A phenylalanine near the target's C-terminus stands out at this site, on a hydrophobic helix face that adjoins more polar surface. The target is a glycosyl transferase family 28 C-terminal domain-containing protein from Sphingomonadales.

Target sequence: MILATAGTQLPFPRMLRALDRIAEKHGLRVVAQTCGNLAGARALEQREFIEPQPFAEMLAQADVVVSHAGIGTILAASRARKPLILYPRVAALGEHRNEHQRATAKAMAGRRGIHVAWDDATLSALLTGPALAPLEPGHSPELPGLISAVSEFVSGR

Starting design, an 81-residue helical minibinder: GEEEEEEEILEILKAVLEEFGLPAAVKVFLVGQLFEFFKEPGIDVDEEAFKEFIKELLEEGKEEYDEDFEEDFEEELEEFE

A model of the two together, with the target as the first chain:
Amino acid sequence: MILATAGTQLPFPRMLRALDRIAEKHGLRVVAQTCGNLAGARALEQREFIEPQPFAEMLAQADVVVSHAGIGTILAASRARKPLILYPRVAALGEHRNEHQRATAKAMAGRRGIHVAWDDATLSALLTGPALAPLEPGHSPELPGLISAVSEFVSGR
Amino acid sequence: GEEEEEEEILEILKAVLEEFGLPAAVKVFLVGQLFEFFKEPGIDVDEEAFKEFIKELLEEGKEEYDEDFEEDFEEELEEFE
Repeated sequence: MILATAGTQLPFPRMLRALDRIAEKHGLRVVAQTCGNLAGARALEQREFIEPQPFAEMLAQADVVVSHAGIGTILAASRARKPLILYPRVAALGEHRNEHQRATAKAMAGRRGIHVAWDDATLSALLTGPALAPLEPGHSPELPGLISAVSEFVSGR
Repeated sequence: GEEEEEEEILEILKAVLEEFGLPAAVKVFLVGQLFEFFKEPGIDVDEEAFKEFIKELLEEGKEEYDEDFEEDFEEELEEFE
């Protein structure tokens, strides 16, 4: 089961259309928190809003998470140790007021367990390809430096 | 005390994170990973203190985007909750 979320504030029909087409073509089960259901969907299981506890339960059952590039979902996927595919909103398409999500996705690209789909073909390839690495604590390249700074403070003067 | 030691650790983390020059969302992600990393070996970590620290990082990132994108910041906070 693929868990998808557009977050809770803004509709994201472009992502939902892509997921619906991919799910139909490849027989994938996609449950999507939509924040505004996609009319005419053929394959998506749509929920306008999922309460936090049911969302966490669905997240625990998911094989992969597909999300707009919001930090809340990134943290949730990390705690649940799930593979994460980011599909960032694009301001030039009127999907957001600025390119903040693209900046977030760009900075996250290449981190273990985080995959960025800049287009629908990449999204399809990630969803239908080999199993993706999960997000796991302790694999960020900056983390040793942070751990070292805390350790020095605790042991040092 | 214990609360003062936590504040000093959080100040050190903020200083080191500033050196990376990363977007606020990435800083929050790294802190989240650090938090989980310390919990596994049984280090006593105050979850509420870390939650407040994450909110501070998001608030500072709001200033990075203060060109009238206050709504985007509120979305980040709500999704974090």

All structures and outcomes here come from computer prediction, with nothing measured at the bench. Replacements are made in the running best binder, initially the starting design.

## Design 1: F37Y, E75Q

With F37Y and E75Q, predicted binding is unchanged. On binder helix 2, tyrosine rests against target Ile147 as phenylalanine does, so the hydroxyl seems tolerated. On helix 4, Gln75 gives up the glutamate's contact with target Gln9 at no evident cost. Neither replacement is kept.

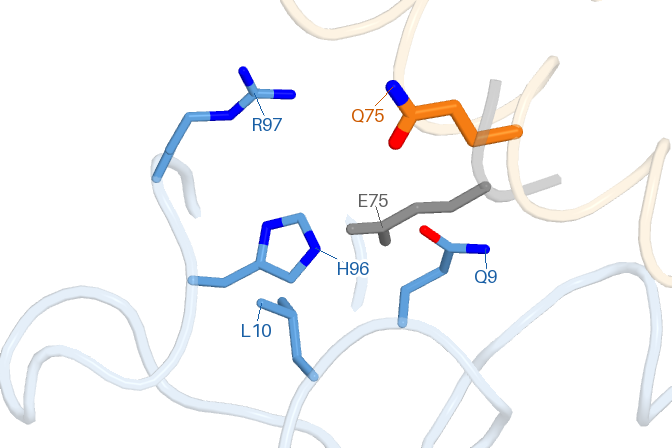
E75Q near target Gln9 and Arg97, with the old side chain gray, the new one orange and target residues blue. Here and below, any dashes link polar atoms that lie close in one sampled model; the text goes by what most predictions agree on, which may be fewer bonds.

## Design 2: F29D, L30K, L58Q, F80Y

The design with F29D, L30K, L58Q and F80Y is predicted to bind far more weakly and is dropped. It has no reliable placement, so only the old contacts offer clues. Phe29, on binder helix 2, normally sits among target Ile74, Met108, Arg111, Ile114 and Leu135. Burying aspartate in this mostly nonpolar pocket is probably costly, though the other replacements may contribute.

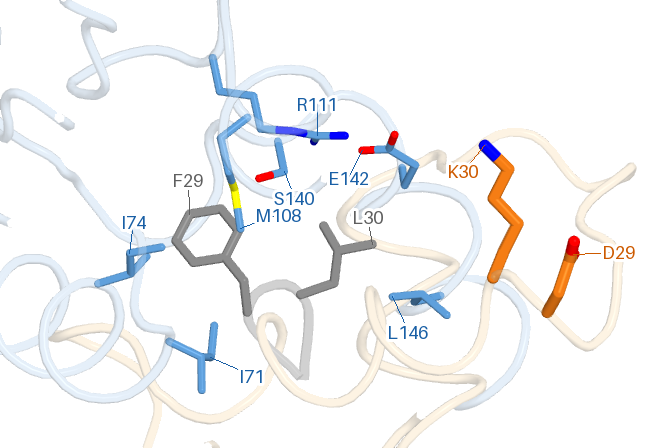
F29D and L30K laid onto the earlier pose, near target Ile74, Met108 and Glu142.

## Design 3: F69Q, E76D

F69Q and E76D leave predicted binding unchanged and are not kept. Binder Gln69 still touches target Asn98 and adds His100. The shorter Asp76 loses the glutamate's hydrogen bonds to target His100 and the Ile71 backbone, suggesting that they are dispensable here or that Gln69 compensates.

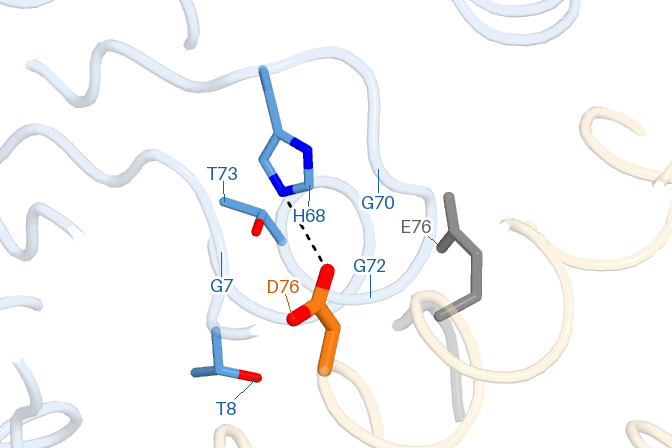
E76D near target His68, Gly70 and Thr73, with the old binder laid onto the new pose.

## Design 4: F38L, E81F

F38L and E81F improve predicted binding, giving a new running best. Binder Phe38 lies against target Ile147 and Val150, whereas leucine only grazes Val150. Position 81 makes no lasting contact either way. These local contacts don't explain the gain, although elsewhere binder Glu5 now pairs with target Arg157, and binder Phe73 reaches target Ile71.

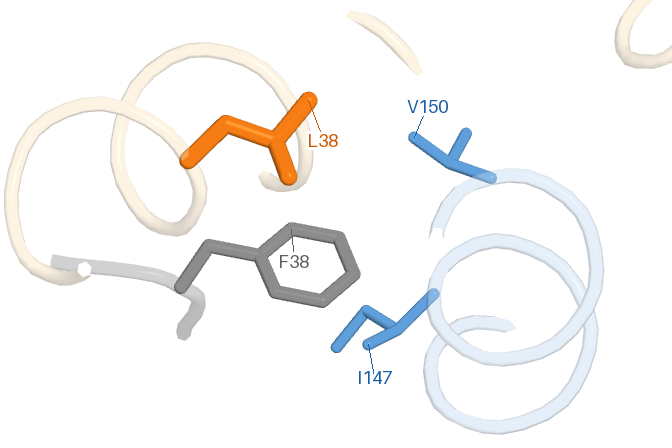
F38L beside target Ile147 and Val150.

## Design 5: F29Y, F69Q

After F29Y and F69Q, predicted binding is reduced, so the running best stands. Binder Tyr29 retains target Ile74, Met108 and Leu135 but loses Leu75, while position 69 loses target His100. Since design 3 tolerates F69Q, the likelier cause is a hydroxyl in a nonpolar pocket.

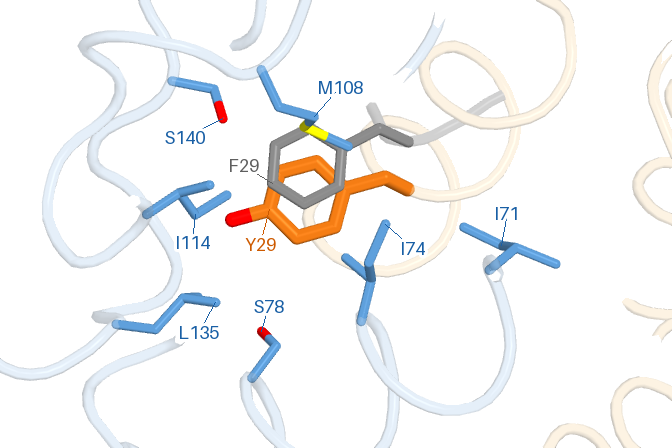
F29Y among target Ile74, Met108 and Leu135.

## Design 6: F73A, E75Q

F73A with E75Q is predicted to bind more weakly and is set aside. On binder helix 4, alanine removes the ring that covers target Ile71 and His100. Gln75 trades a salt bridge with target Arg97 for hydrogen bonds to Thr8 and Gln9. Design 1 tolerates E75Q, which points toward the missing ring, but that earlier background has no such bridge to lose.

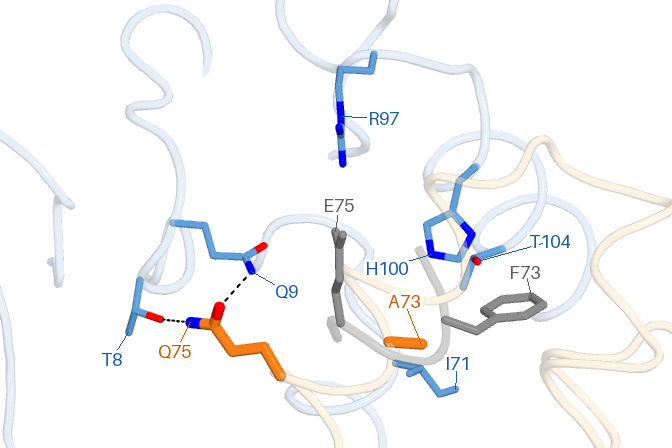
E75Q and F73A near target Gln9, Ile71, Arg97 and His100.

## Design 7: P41N, F80Y

With P41N and F80Y, the binder is predicted to bind more tightly, and both carry forward. On helix 4, Tyr80 keeps the phenylalanine's contacts with target Leu75 and Arg79 and adds Gly72 and Ala76. This broader fit plausibly helps. Position 41 stays off the interface, though removing proline could affect helix 2.

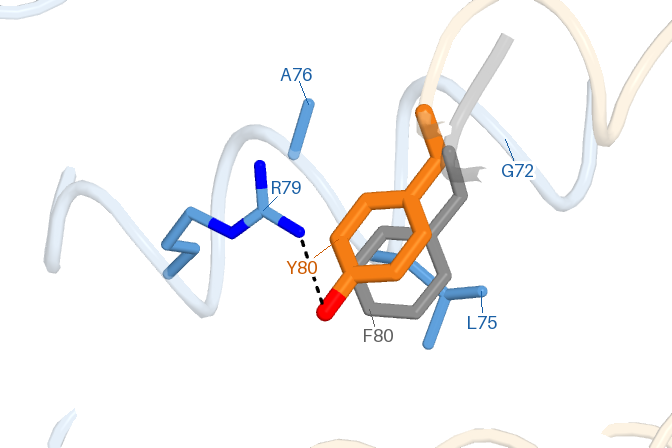
F80Y beside target Gly72, Leu75, Ala76 and Arg79.

## Design 8: E5R, V16M, F20M, V45M

Together, E5R, V16M, F20M and V45M improve predicted binding and join the running best. On binder helix 1, Arg5 exchanges a salt bridge with target Arg157 for packing against Phe153 and Val154, plus a hydrogen bond to the Val154 backbone. The longer Met16 touches target Ala149 as well as Leu146. Met20 preserves contacts with target Glu142 and Leu146, and position 45 remains off the interface. Fuller coverage of the target's hydrophobic helix may explain the gain, but no single replacement can be credited.

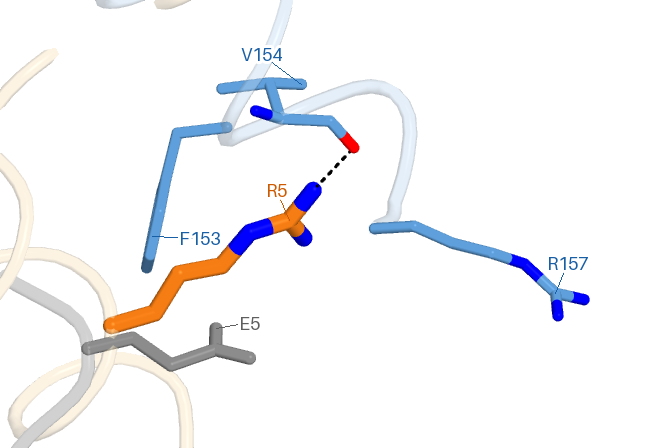
E5R beside target Phe153, Val154 and Arg157.

## Design 9: I9L, Q33H

I9L and Q33H reduce predicted binding and are discarded. Binder Leu9 meets target Val150 and Phe153 just as isoleucine does. On helix 2, His33 loses the glutamine's hydrogen bond to target Ser140, instead making a backbone hydrogen bond with Ser78 and touching Arg81 and Leu135. That altered polar pairing is the more obvious suspect.

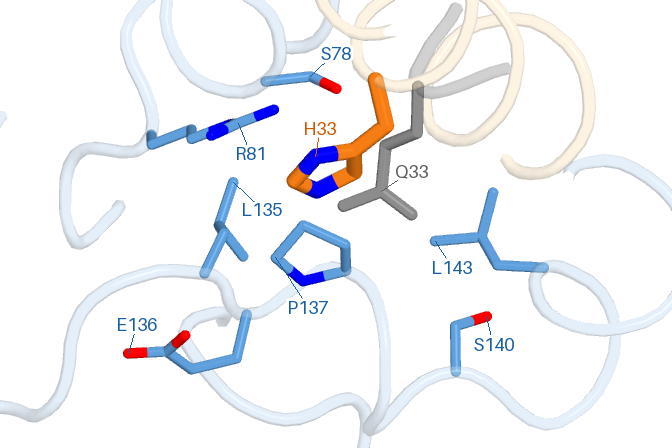
Q33H near target Ser78, Ser140 and Leu143.

## Design 10: E8N, L30A, E36S, F73Y

With E8N, L30A, E36S and F73Y, predicted binding is greatly reduced, and none is kept. Binder Asn8 loses target Phe153, and Ser36 forfeits the salt bridge to target Arg79. Ala30 still touches target Glu142 with less bulk, while Tyr73 retains target Ile71 and His100. Shortening several interface side chains at once may add up to the loss.

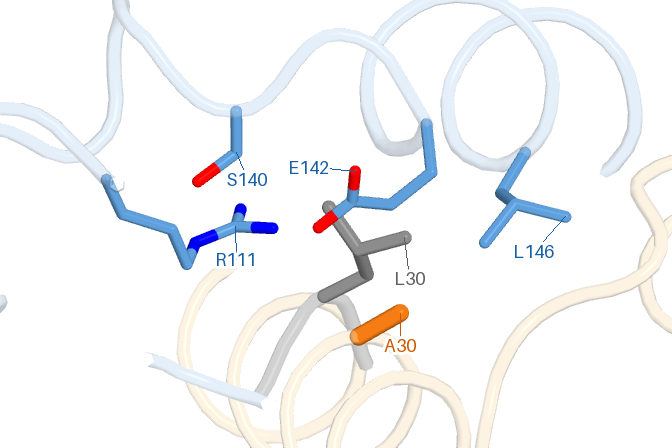
L30A near target Glu142 and Leu146.

## Design 11: F29Y, L30Q, L34K, E71D

The combination of F29Y, L30Q, L34K and E71D is predicted to bind far more weakly and is rejected. No dependable complex emerges. In the running best, Leu34 nestles against target Leu143, Leu146 and Ile147, an unpromising place for lysine's charge. Added polarity at binder positions 29 and 30 may compound this, and Asp71 may not preserve the salt bridge to target Arg97.

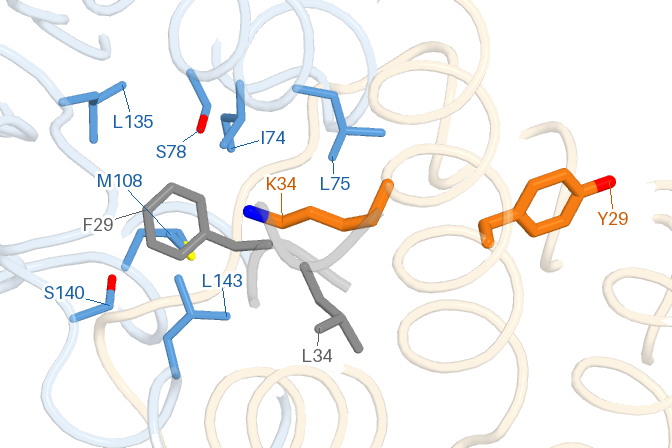
F29Y and L34K laid onto the earlier pose, near target Met108, Leu135 and Leu143.

## Design 12: L34S, Y65F, D72N, E76H

L34S, Y65F, D72N and E76H sharply reduce predicted binding, leaving the running best in place. Binder Ser34 scarcely reaches the leucine's hydrophobic partners, and Phe65, in a loop, lacks the tyrosine's hydrogen bond to target Thr104. Asn72 abandons target His96, Arg97, Asn98 and His100 for Gln9, while binder His76 disengages. Both nonpolar and polar contacts suffer, so the cause cannot be narrowed down.

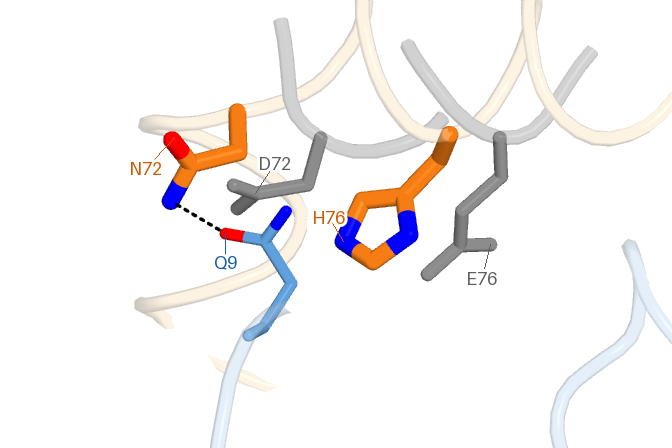
D72N and E76H near target Gln9, with the old binder laid onto the new pose.

## Design 13: Q33H, F69Q

Pairing Q33H with F69Q gives much weaker predicted binding, and neither carries forward. Binder His33 again bonds to target Ser78 instead of Ser140. Gln69 touches target His100, which the phenylalanine only brushes, while binder Tyr65 loses target His100 and Ala103. Histidine is a recurring suspect, though the disturbed loop contacts may matter too.

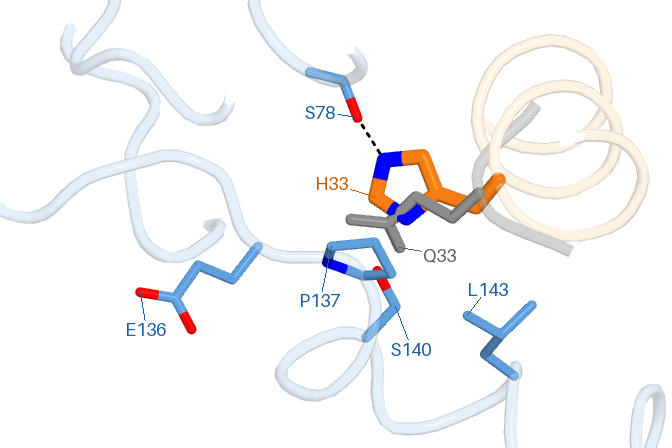
Q33H among target Ser78, Pro137, Ser140 and Leu143.

## Design 14: I12F, Y65N

With I12F and Y65N, the design is predicted to bind more weakly and is dropped. On binder helix 1, Phe12 keeps target Phe153 and adds Ala149. Asn65, however, loses the tyrosine's hold on target His100, Ala103 and Thr104, which probably outweighs any extra packing.

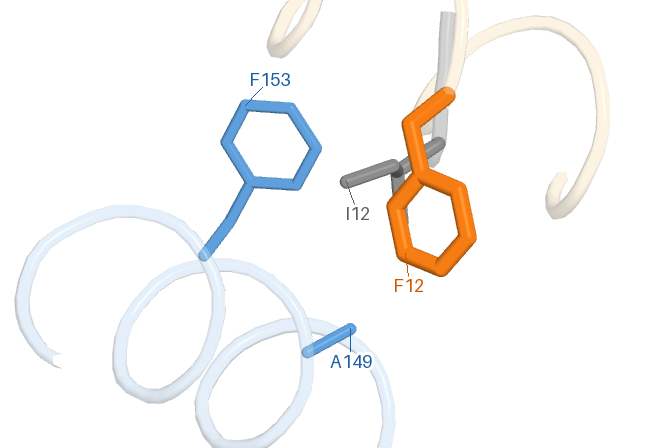
I12F beside target Ala149 and Phe153.

## Design 15: F69V, F73L, E76K, E79K

F69V, F73L, E76K and E79K reduce predicted binding and are not adopted. The binder shifts, bringing Val69 to target Gln9 and leaving Leu73 only skimming target Ile71 and Gly72. The lysines lose the glutamates' hydrogen bonds to target His100 and the Ile71 and Thr8 backbones, with Lys79 touching target Pro52 instead. Lysine's side chain cannot accept hydrogen bonds, so it likely suits this patch poorly.

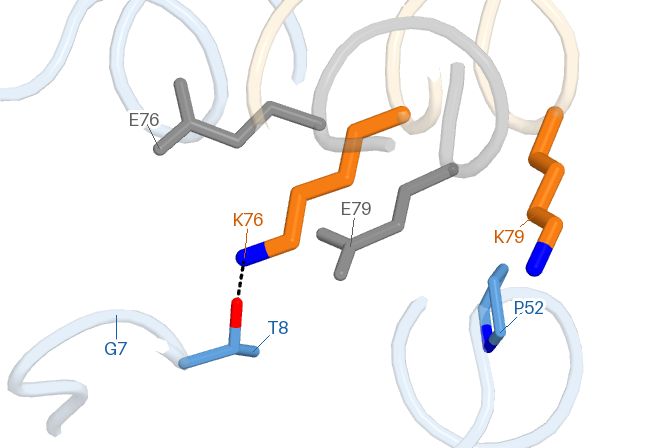
E76K and E79K near target Gly7, Thr8 and Pro52, with the old binder laid onto the new pose.

## Design 16: Q33H, E36I

Under Q33H and E36I, predicted binding is greatly reduced, and the running best stays. Binder His33 once more swaps target Ser140 for Ser78. Ile36 still lies against target Arg79 but cannot form the glutamate's salt bridge, suggesting, as design 10 does, that the charge matters.

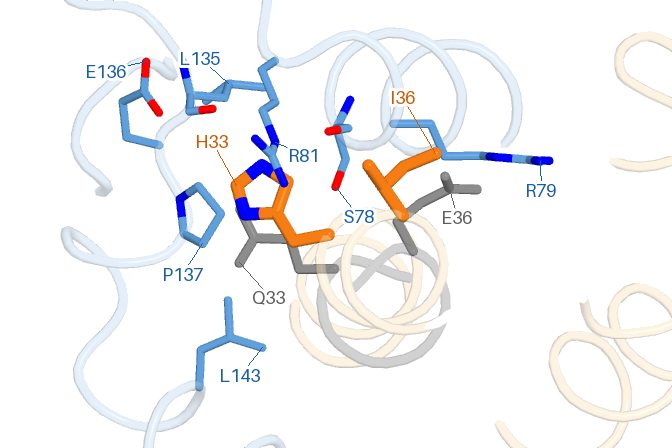
Q33H and E36I near target Ser78, Arg79 and Leu143.

## What the predictions favor

The overall best is design 8, predicted to bind far more tightly than the start. It carries E5R, V16M, F20M, F38L, P41N, V45M, F80Y and E81F.

Final sequence: GEEEREEEILEILKAMLEEMGLPAAVKVFLVGQLFEFLKENGIDMDEEAFKEFIKELLEEGKEEYDEDFEEDFEEELEEYF

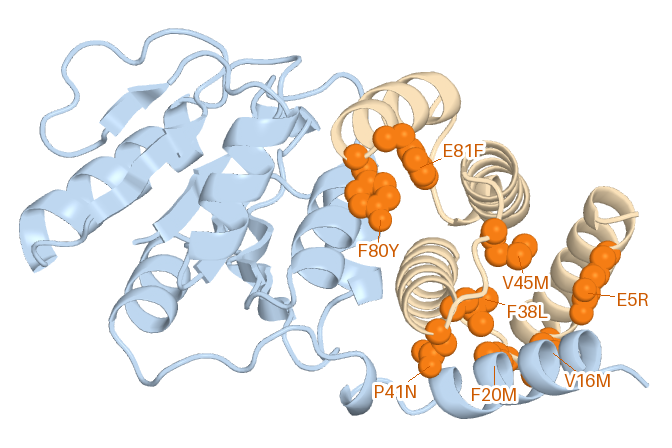
The final complex, with the target pale blue, the binder pale orange and side chains that differ from the start as orange spheres.

Because replacements come in groups, preferences at single positions are inferences. The predictions favor broad nonpolar coverage of the target helix from Leu143 to Val154, supplied by binder Ile9, Ile12, Leu13, Met16, Met20 and Leu34, with Arg5 at its end. On binder helix 2, they also favor phenylalanine at 29, glutamine at 33 for target Ser140, and glutamate at 36 for target Arg79.

Around target Ile71, Leu75 and His100, the favored binder offers aromatic Tyr65, Phe73 and Tyr80, with acidic neighbors for hydrogen bonds and salt bridges. Changes to avoid, judging by predicted binding, are polar or charged residues at binder positions 29 and 34, histidine at 33, loss of the acid at 36, loss of the rings at 65 and 73, and lysines at 76 and 79.